A nanobody against DOPA 4,5-dioxygenase

Target, DOPA 4,5-dioxygenase from Saprolegniaceae: MAYREWHFHTYFHAENPEELAKVTALRNALVANLESKDRRFVAVPLHHFVGNKTTEPQVRAKPTHGLNLVPVGPHPIGSFETWAPVEHFAEVYSWFVANRNGLSVFIHPLTREEIRDHTERAAWMGTPLVLDVSSLATQLAEPASQYPFFHLGYASE

Starting nanobody (VHH): EVQLVESGGGVVQPGGSLRLSCAASGFTVQKGNMYWYRQAAGIERELIASIMPSGRMGYVDSVKGRFTISRDNSENTMYLQMNSLRAEDTGLYYCTAQVREDVDDGIATRKMYWGQGTLVTVSS

Predicted complex (target, then binder):
């Protein structure tokens, strides 16, 4: 099985102003990179939970709107998600090593096996957290590329 | 087919209370990731409260201590109890659910559903 797409989840305590400032700056840097014509890598920070709008431009909305300030899905505290295709994984990984500024980062692949992706296939930078896996699926339908217009990851050709 | 129908919005004075309801059909509220969003005029929707299948709840600072999210599995309904309402709480309130749907022999998809919204106006 080839792992072609990855999530990096960055965690913060929303009630802590220093952590909120750190995570806001971190997400702003990822947004700036994604929007740059000379971007170093493709990485897409997702900022909020949007039903039918996950593929719309507003899912890459302004940094302050892009943070989950409450638990969402498996994430037990404040968080934001960054999607990375396998073609840029090493660059994105190295960027988080250099820039996470003490915040915990959770890394997992995207496959049909959500629970396994978030447990036995995952890794942590920094202090691990206990995830809430209660809503994750044992098996999903076929994984589609989360951002197919980049033609990377599962959408490469 | 999944549906979410909000009710309970209205006009209330500052300091007052309202209870919003989100009646669900097509899935069990205990099994969904469920949320309340609000949207004031001219700004983007804001996620304000969450409740997960585990029962874990979260609130943004602006509503913490004043709003309580809950669900009643026997009525298949999620609630938002809003106390000590302020003018800045005025807006359109949406319930949402991320629901796991089985499509084949234990294989699931996950879809996000939105209600139509219920208007809350806090004015003197």
């Amino acid at each position: 099985m080839a792992y072609r797409e990855w999530h990096f989840h960055t965690y913060f305590h929303a009630e802590n102003p220093e952590e909120l400032a750190k995570v806001t700056a971190l997400r702003n840097a990822l947004v700036a990179n994604l929007e740059s014509k000379d971007r170093r890598f493709v990485a897409v920070p997702l900022h909020h939970f949007v039903g039918n709008k996950t593929t719309e431009p507003q899912v890459r909305a302004k940094p302050t709107h892009g943070l989950n300030l409450v638990p969402v899905g498996p994430h037990p505290i404040g968080s934001f998600e960054t999607w990375a295709p396998v073609e840029h994984f090493a660059e994105v990984y190295s960027w988080f090593v250099a820039n996470r500024n003490g915040l915990s980062v959770f890394i997992h692949p995207l496959t049909r096996e959500e629970i396994r992706d978030h447990t036995e296939r995952a890794a942590w930078m920094g202090t691990p957290l206990v995830l809430d896996v209660s809503s994750l699926a044992t098996q999903l339908a076929e994984p589609a590329s989360q951002y197919p217009f980049f033609h990377l990851g599962y959408a490469s050709e | 087919e999944v549906q979410l129908v909000e009710s309970g919005g209205g006009v209330v004075q500052p300091g007052g209370s309202l209870r919003l309801s989100c009646a669900a059909s097509g899935f069990t509220v205990q099994k969904g990731n469920m949320y309340w969003y609000r949207q004031a005029a001219g700004i983007e929707r804001e996620l304000i409260a969450s409740i997960m299948p585990s029962g874990r709840m979260g609130y943004v600072d602006s509503v913490k201590g004043r709003f309580t999210i809950s669900r009643d599995n026997s009525e298949n309904t999620m609630y938002l109890q809003m106390n000590s309402l302020r003018a800045e709480d005025t807006g359109l309130y949406y319930c949402t659910a991320q629901v796991r749907e089985d499509v084949d022999d234990g294989i699931a998809t996950r879809k996000m559903y939105w209600g139509q919204g219920t208007l809350v106006t806090v004015s003197s």

The site lay mostly in target loops. One largely nonpolar stretch, Leu69, Val70, Pro71, Val72 and Gly73, with Pro76 nearby, faced the binder's CDR1, CDR2 and adjoining framework. A second, from Asp132 to Ala141, offered hydrogen bonds to all three CDRs. Target Phe49 and Glu114, both in helices, met CDR3. Residues are numbered sequentially along each chain, without an antibody numbering scheme.

Every statement about binding rests on a prediction for the interface, so structures and outcomes alike were computed rather than measured. Each variant was made from, and compared with, the best design up to that point, called the reference. The starting nanobody was the first reference.

Variant 1. Changing binder glycine 58 to proline, in CDR2, made the nanobody far less likely to bind, by the model. Gly58 had only grazed target Val70 and Pro71, yet with proline there the complex could not be predicted reliably. Proline adds bulk, restricts the backbone and removes an amide hydrogen, and any of these might have disturbed the fit. The reference was unchanged.

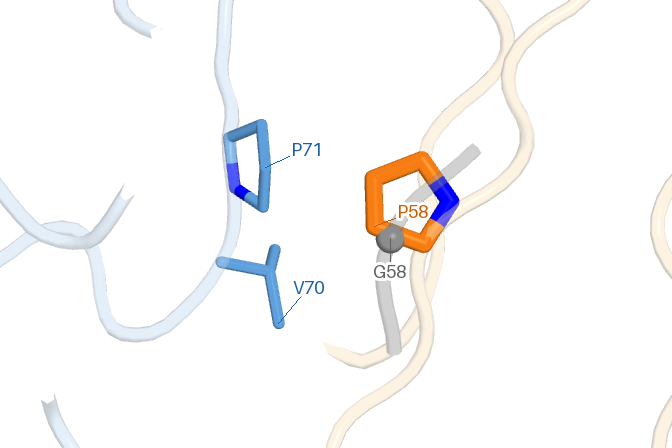
Glycine 58 to proline beside target Val70 and Pro71, with the old residue in gray, the new in orange and the target's in blue. These views use one predicted model apiece and draw its polar contacts as dashes; the text counts only contacts that most of the models share.

Variant 2. With glycine 106 to aspartate, in CDR3, the predicted likelihood of binding stayed about the same. Gly106 had brushed target Gln139, whereas the aspartate found no lasting partner. The binder shifted on the target, and its framework Glu44 lost both a hydrogen bond and packing with target His65. The new charge brought no evident benefit and was not kept.

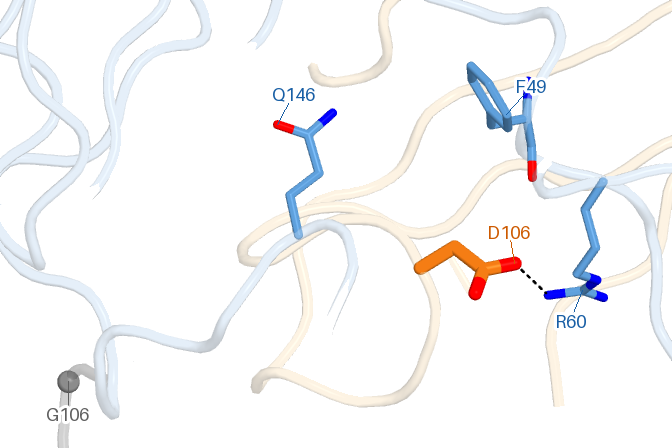
Glycine 106 to aspartate, with the old binder laid onto the new pose and target Phe49, Arg60 and Gln146 drawn.

Variant 3. The substitution of glycine 58 to glutamate gave a design that the model judged far less likely to bind. A long, charged side chain replaced glycine's light touch on target Val70 and Pro71, and no dependable binding arrangement emerged. Since proline and glutamate differ so much in chemistry, a shared cause such as lack of room seemed plausible. Gly58 stayed.

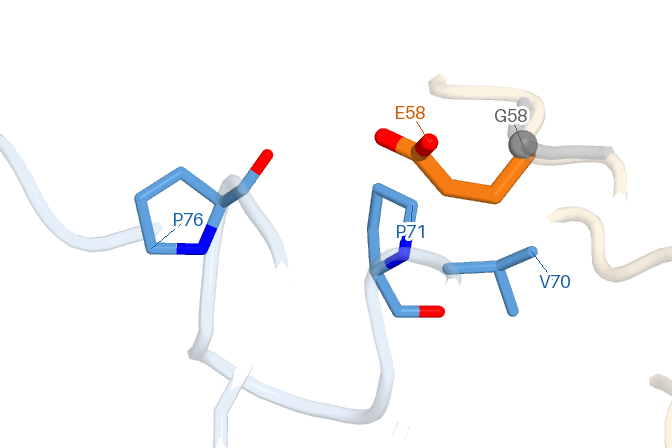
Glycine 58 to glutamate, laid onto the earlier design's pose, with target Val70, Pro71 and Pro76.

Variant 4. In CDR1, asparagine 33 to histidine made binding less likely in the model. Asn33 had hydrogen-bonded to target Ser135. Histidine kept that bond, added one to the backbone of target Gly73 and packed against both residues, while binder Arg110 gained contact with target Leu136. However, binder Ser54 lost its hydrogen bond to target Asp132, and binder Pro53 and Glu44 lost their packing against target Ser135 and His65, respectively. Accommodating the ring may have cost its neighbours more than it contributed, and it was not carried forward.

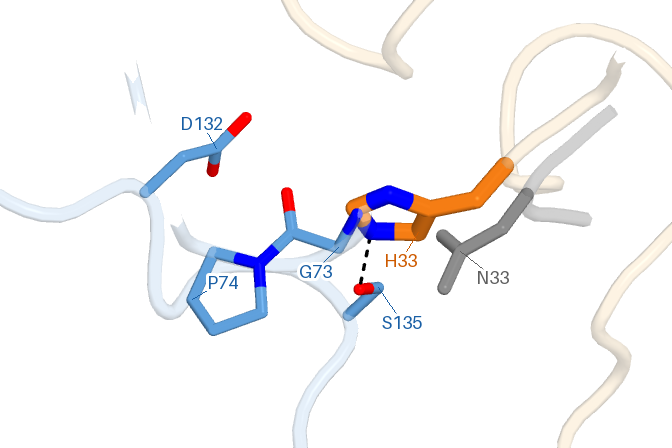
Asparagine 33 to histidine among target Gly73, Pro74, Asp132 and Ser135.

Variant 5. Two substitutions came together, tyrosine 35 to glutamine in CDR1 and methionine 112 to histidine in CDR3, and the result was predicted to be far less likely to bind. Tyr35 had rested against target Val72 and hydrogen-bonded to the backbone of Gly73, while Met112 had lain against target Phe49. The model could not place the variant with confidence. Both changes put more polar groups where nonpolar surfaces had met, but their effects could not be separated. Neither was kept.

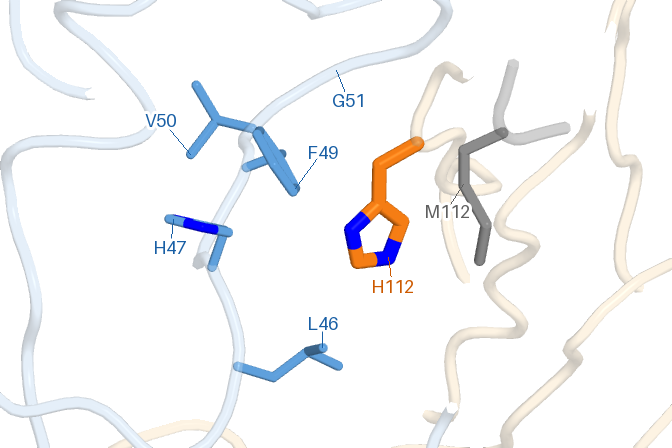
Methionine 112 to histidine near target Leu46, His47, Phe49, Val50 and Gly51.

Variant 6. Asparagine 33 to threonine left the nanobody about as likely to bind as the reference, by the model. The hydrogen bond to target Ser135 gave way to a marginal contact. Binder Pro53 gained packing against target Ser134, while binder Glu44 let go of target His65 and binder Arg56 of target Pro71. The hydrogen bond from position 33 thus appeared dispensable, or at least open to compensation. The reference kept Asn33.

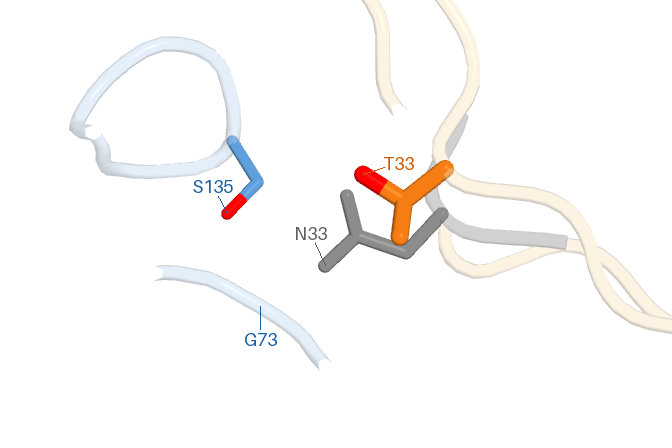
Asparagine 33 to threonine beside target Gly73 and Ser135.

Variant 7. Glycine 58 to alanine lowered the modelled likelihood of binding by a large margin. Alanine adds only a methyl group beside target Val70 and Pro71, yet no credible complex was found. This suggested that glycine's slight contact concealed a strict requirement, either for empty space or for a backbone shape that other residues adopt poorly. The variant was set aside.

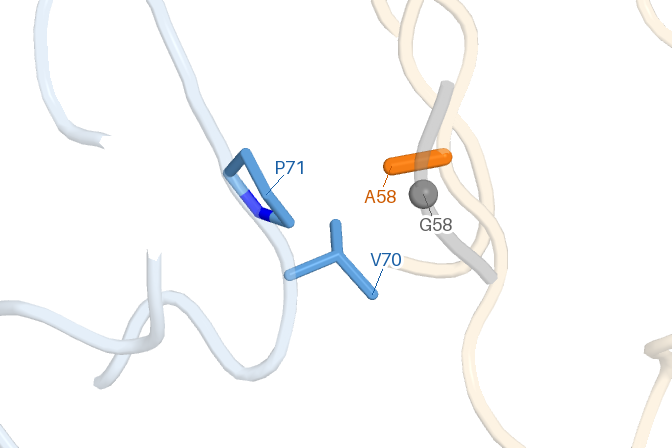
Glycine 58 to alanine next to target Val70 and Pro71.

Variant 8. Glutamine 98 to leucine and glycine 106 to arginine, both in CDR3, together made the design less likely to bind, by the model. Position 98 had no persistent target contact before or after, and Arg106 skimmed target Gln139 much as glycine had. The binder moved, losing the hydrogen bond from its Glu44 to target His65 and the packing of its Arg56 against target Pro71. Variant 6 had tolerated those same losses, so the contacts did not explain the decline. Both substitutions were dropped.

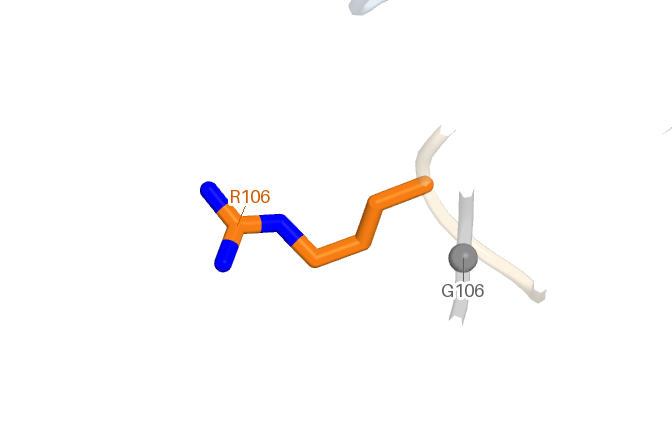
Glycine 106 to arginine, with no target residue close enough to be drawn.

Variant 9. When tyrosine 35 to asparagine was paired with glycine 106 to glutamine, predicted binding became far less likely. No trustworthy structure of the complex resulted. Asparagine is probably too short to reproduce tyrosine's reach to target Val72 and Gly73, whereas Gly106 had made little contact to lose. Together with variant 5, this cast suspicion on the removal of Tyr35, although that change was never tested alone. The reference stood.

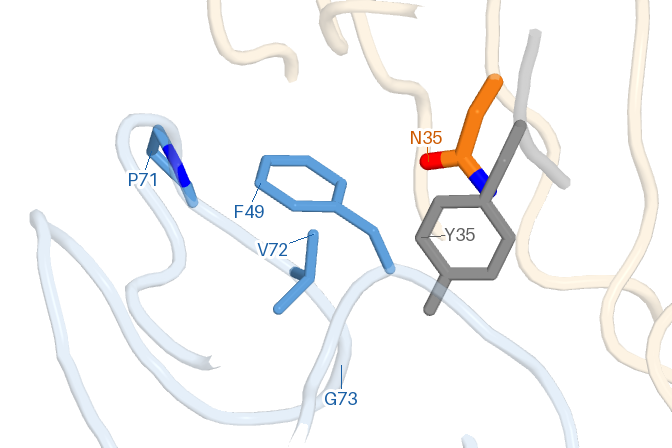
Tyrosine 35 to asparagine with target Phe49, Pro71, Val72 and Gly73.

Variant 10. Glycine 58 to tyrosine produced a nanobody far less likely to bind, according to the model. An aromatic ring might in principle pack against target Val70 and Pro71, which glycine had scarcely reached, but the binder's placement became uncertain. Small, cyclic, charged and aromatic replacements had now fared alike, which pointed to a need for glycine itself. It was retained.

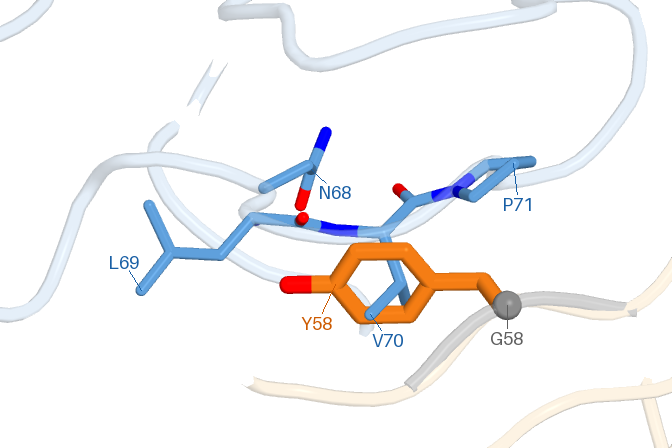
Glycine 58 to tyrosine, laid onto the earlier design's pose, with target Asn68, Leu69, Val70 and Pro71.

Variant 11. After serine 50 to glycine, in CDR2, the model rated binding far less likely. Ser50 had hydrogen-bonded to the backbone of target Pro71, and without it the prediction settled on no reliable arrangement. The small hydroxyl group may have fixed CDR2 against the target loop, though the extra flexibility of glycine could also have mattered. Ser50 remained.

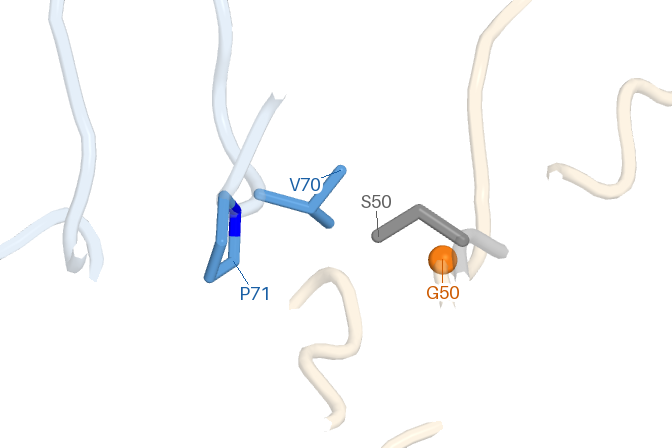
Serine 50 to glycine beside target Val70 and Pro71.

Variant 12. Changing methionine 52 to leucine, in CDR2, made the nanobody more likely to bind, by the model. Met52 had lain against target Val72 and Gly73, whereas leucine packed against Pro71 and Val72. Its branched, less flexible side chain may have fitted this nonpolar patch more snugly. The gain came even though binder Glu44 lost its contacts with target His65 and binder Pro53 its packing against target Ser135. This variant became the reference.

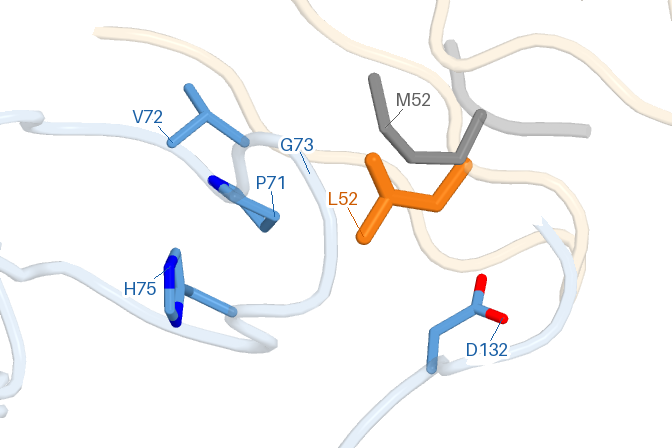
Methionine 52 to leucine among target Pro71, Val72, Gly73, His75 and Asp132.

Variant 13. Methionine 57 to threonine in CDR2, combined with valine 103 to isoleucine in CDR3, made no appreciable difference to the predicted likelihood of binding. Position 57 only brushed target Pro71 with either side chain. Val103 had no regular target contact, and isoleucine just reached target Ala141. Both positions seemed peripheral, and neither substitution was adopted.

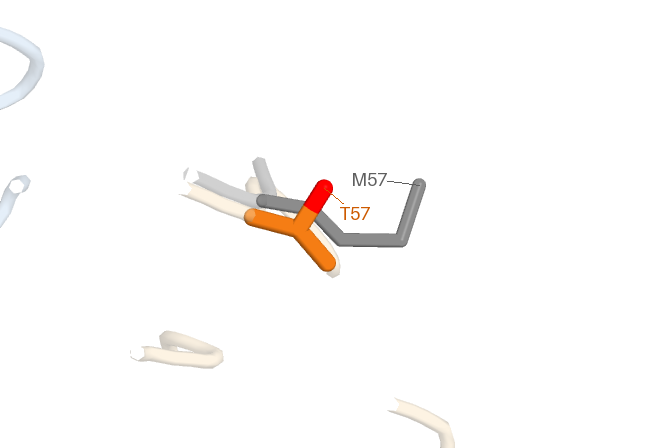
Methionine 57 to threonine, with no target residue near enough to be shown.

Variant 14. With alanine 108 to tryptophan, in CDR3, the design was computed to be less likely to bind. The backbone of Ala108 had hydrogen-bonded to the backbones of target Gln139 and Ala141. Tryptophan kept the Gln139 bond and packed against target Leu136 and Ala137, but the Ala141 bond disappeared, as did binder Arg100's contact with Ala137. The large ring probably disturbed the backbone pairing more than its added packing could repay. Ala108 stayed.

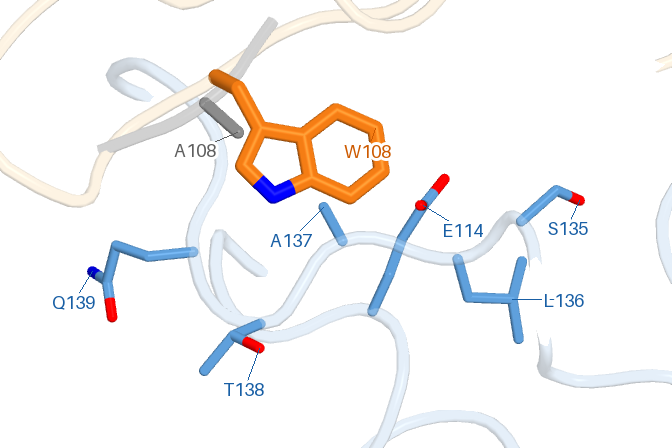
Alanine 108 to tryptophan with target Glu114 and the stretch from Ser135 to Gln139.

Variant 15. Arginine 56 to leucine, in CDR2, raised the modelled likelihood of binding. Both side chains packed against target Pro71 and Pro76, so the contacts alone did not account for the gain. Arg56 had formed a salt bridge with target Asp132 in the starting design, but no longer did so in the reference. Leucine plausibly covered the two proline rings without the cost of confining a long, charged side chain. The design carrying Leu52 and Leu56 became the reference.

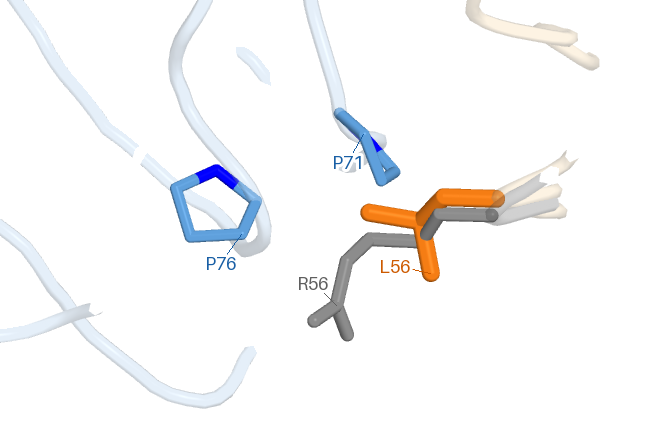
Arginine 56 to leucine beside target Pro71 and Pro76.

Variant 16. Asparagine 33 to aspartate in CDR1 and aspartate 102 to arginine in CDR3 together gave a nanobody more likely to bind, by the model. Asp33 kept the hydrogen bond to target Ser135 but lacked the packing against Gly73 that Asn33 had in the reference. Position 102 made no sustained target contact in either form. Elsewhere, binder Arg100 gained a salt bridge with target Glu114 and moved its hydrogen bond from the backbone of target Leu136 to that of Ser135, and binder Pro53 regained its packing against Ser135. The redistributed charges may have repositioned Arg100, but neither substitution could be credited alone. Both were kept.

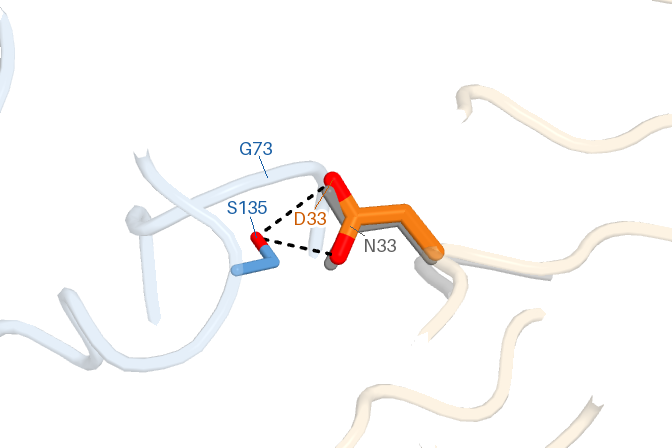
Asparagine 33 to aspartate beside target Gly73 and Ser135.

The best design overall was variant 16, which differed from the start in carrying Asp33, Leu52, Leu56 and Arg102. By the model, it was far more likely to bind than the starting nanobody, and its interface was predicted with confidence.

Final sequence: EVQLVESGGGVVQPGGSLRLSCAASGFTVQKGDMYWYRQAAGIERELIASILPSGLMGYVDSVKGRFTISRDNSENTMYLQMNSLRAEDTGLYYCTAQVRERVDDGIATRKMYWGQGTLVTVSS

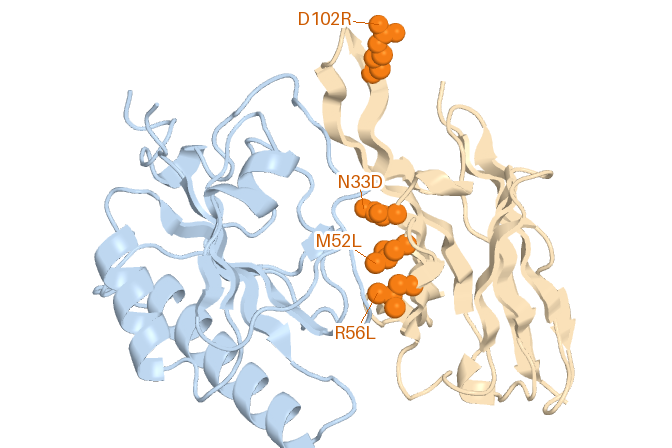
The whole final complex, with the target in pale blue, the binder in pale orange and the side chains that differ from the start as orange spheres.

Along the target's Leu69 to Pro76 loop, the predictions favored close nonpolar packing supported by hydrogen bonds to the backbone. Leucine was preferred at binder positions 52 and 56, covering target Pro71, Val72 and Pro76. Binder Ser50 supplied a small hydrogen-bonding side chain and Tyr35 an aromatic one, although the evidence for Tyr35 came only from paired substitutions. In the final design, framework Tyr37, Leu47 and Val60 extended the packing to target Phe49, Val70 and Leu69, respectively.

Around the target's Asp132 to Ala141 loop, the favored design relied more on polar contacts. Binder Asp33 and Ser54 hydrogen-bonded to target Ser135 and Asp132, binder Arg100 and Arg110 formed salt bridges with target Glu114, and the small Ala108 paired its backbone with the target's. The predictions argued against any side chain at binder position 58, against removing the Ser50 hydroxyl, and against rings such as histidine at 33 or tryptophan at 108, whose extra contacts came at the expense of existing hydrogen bonds.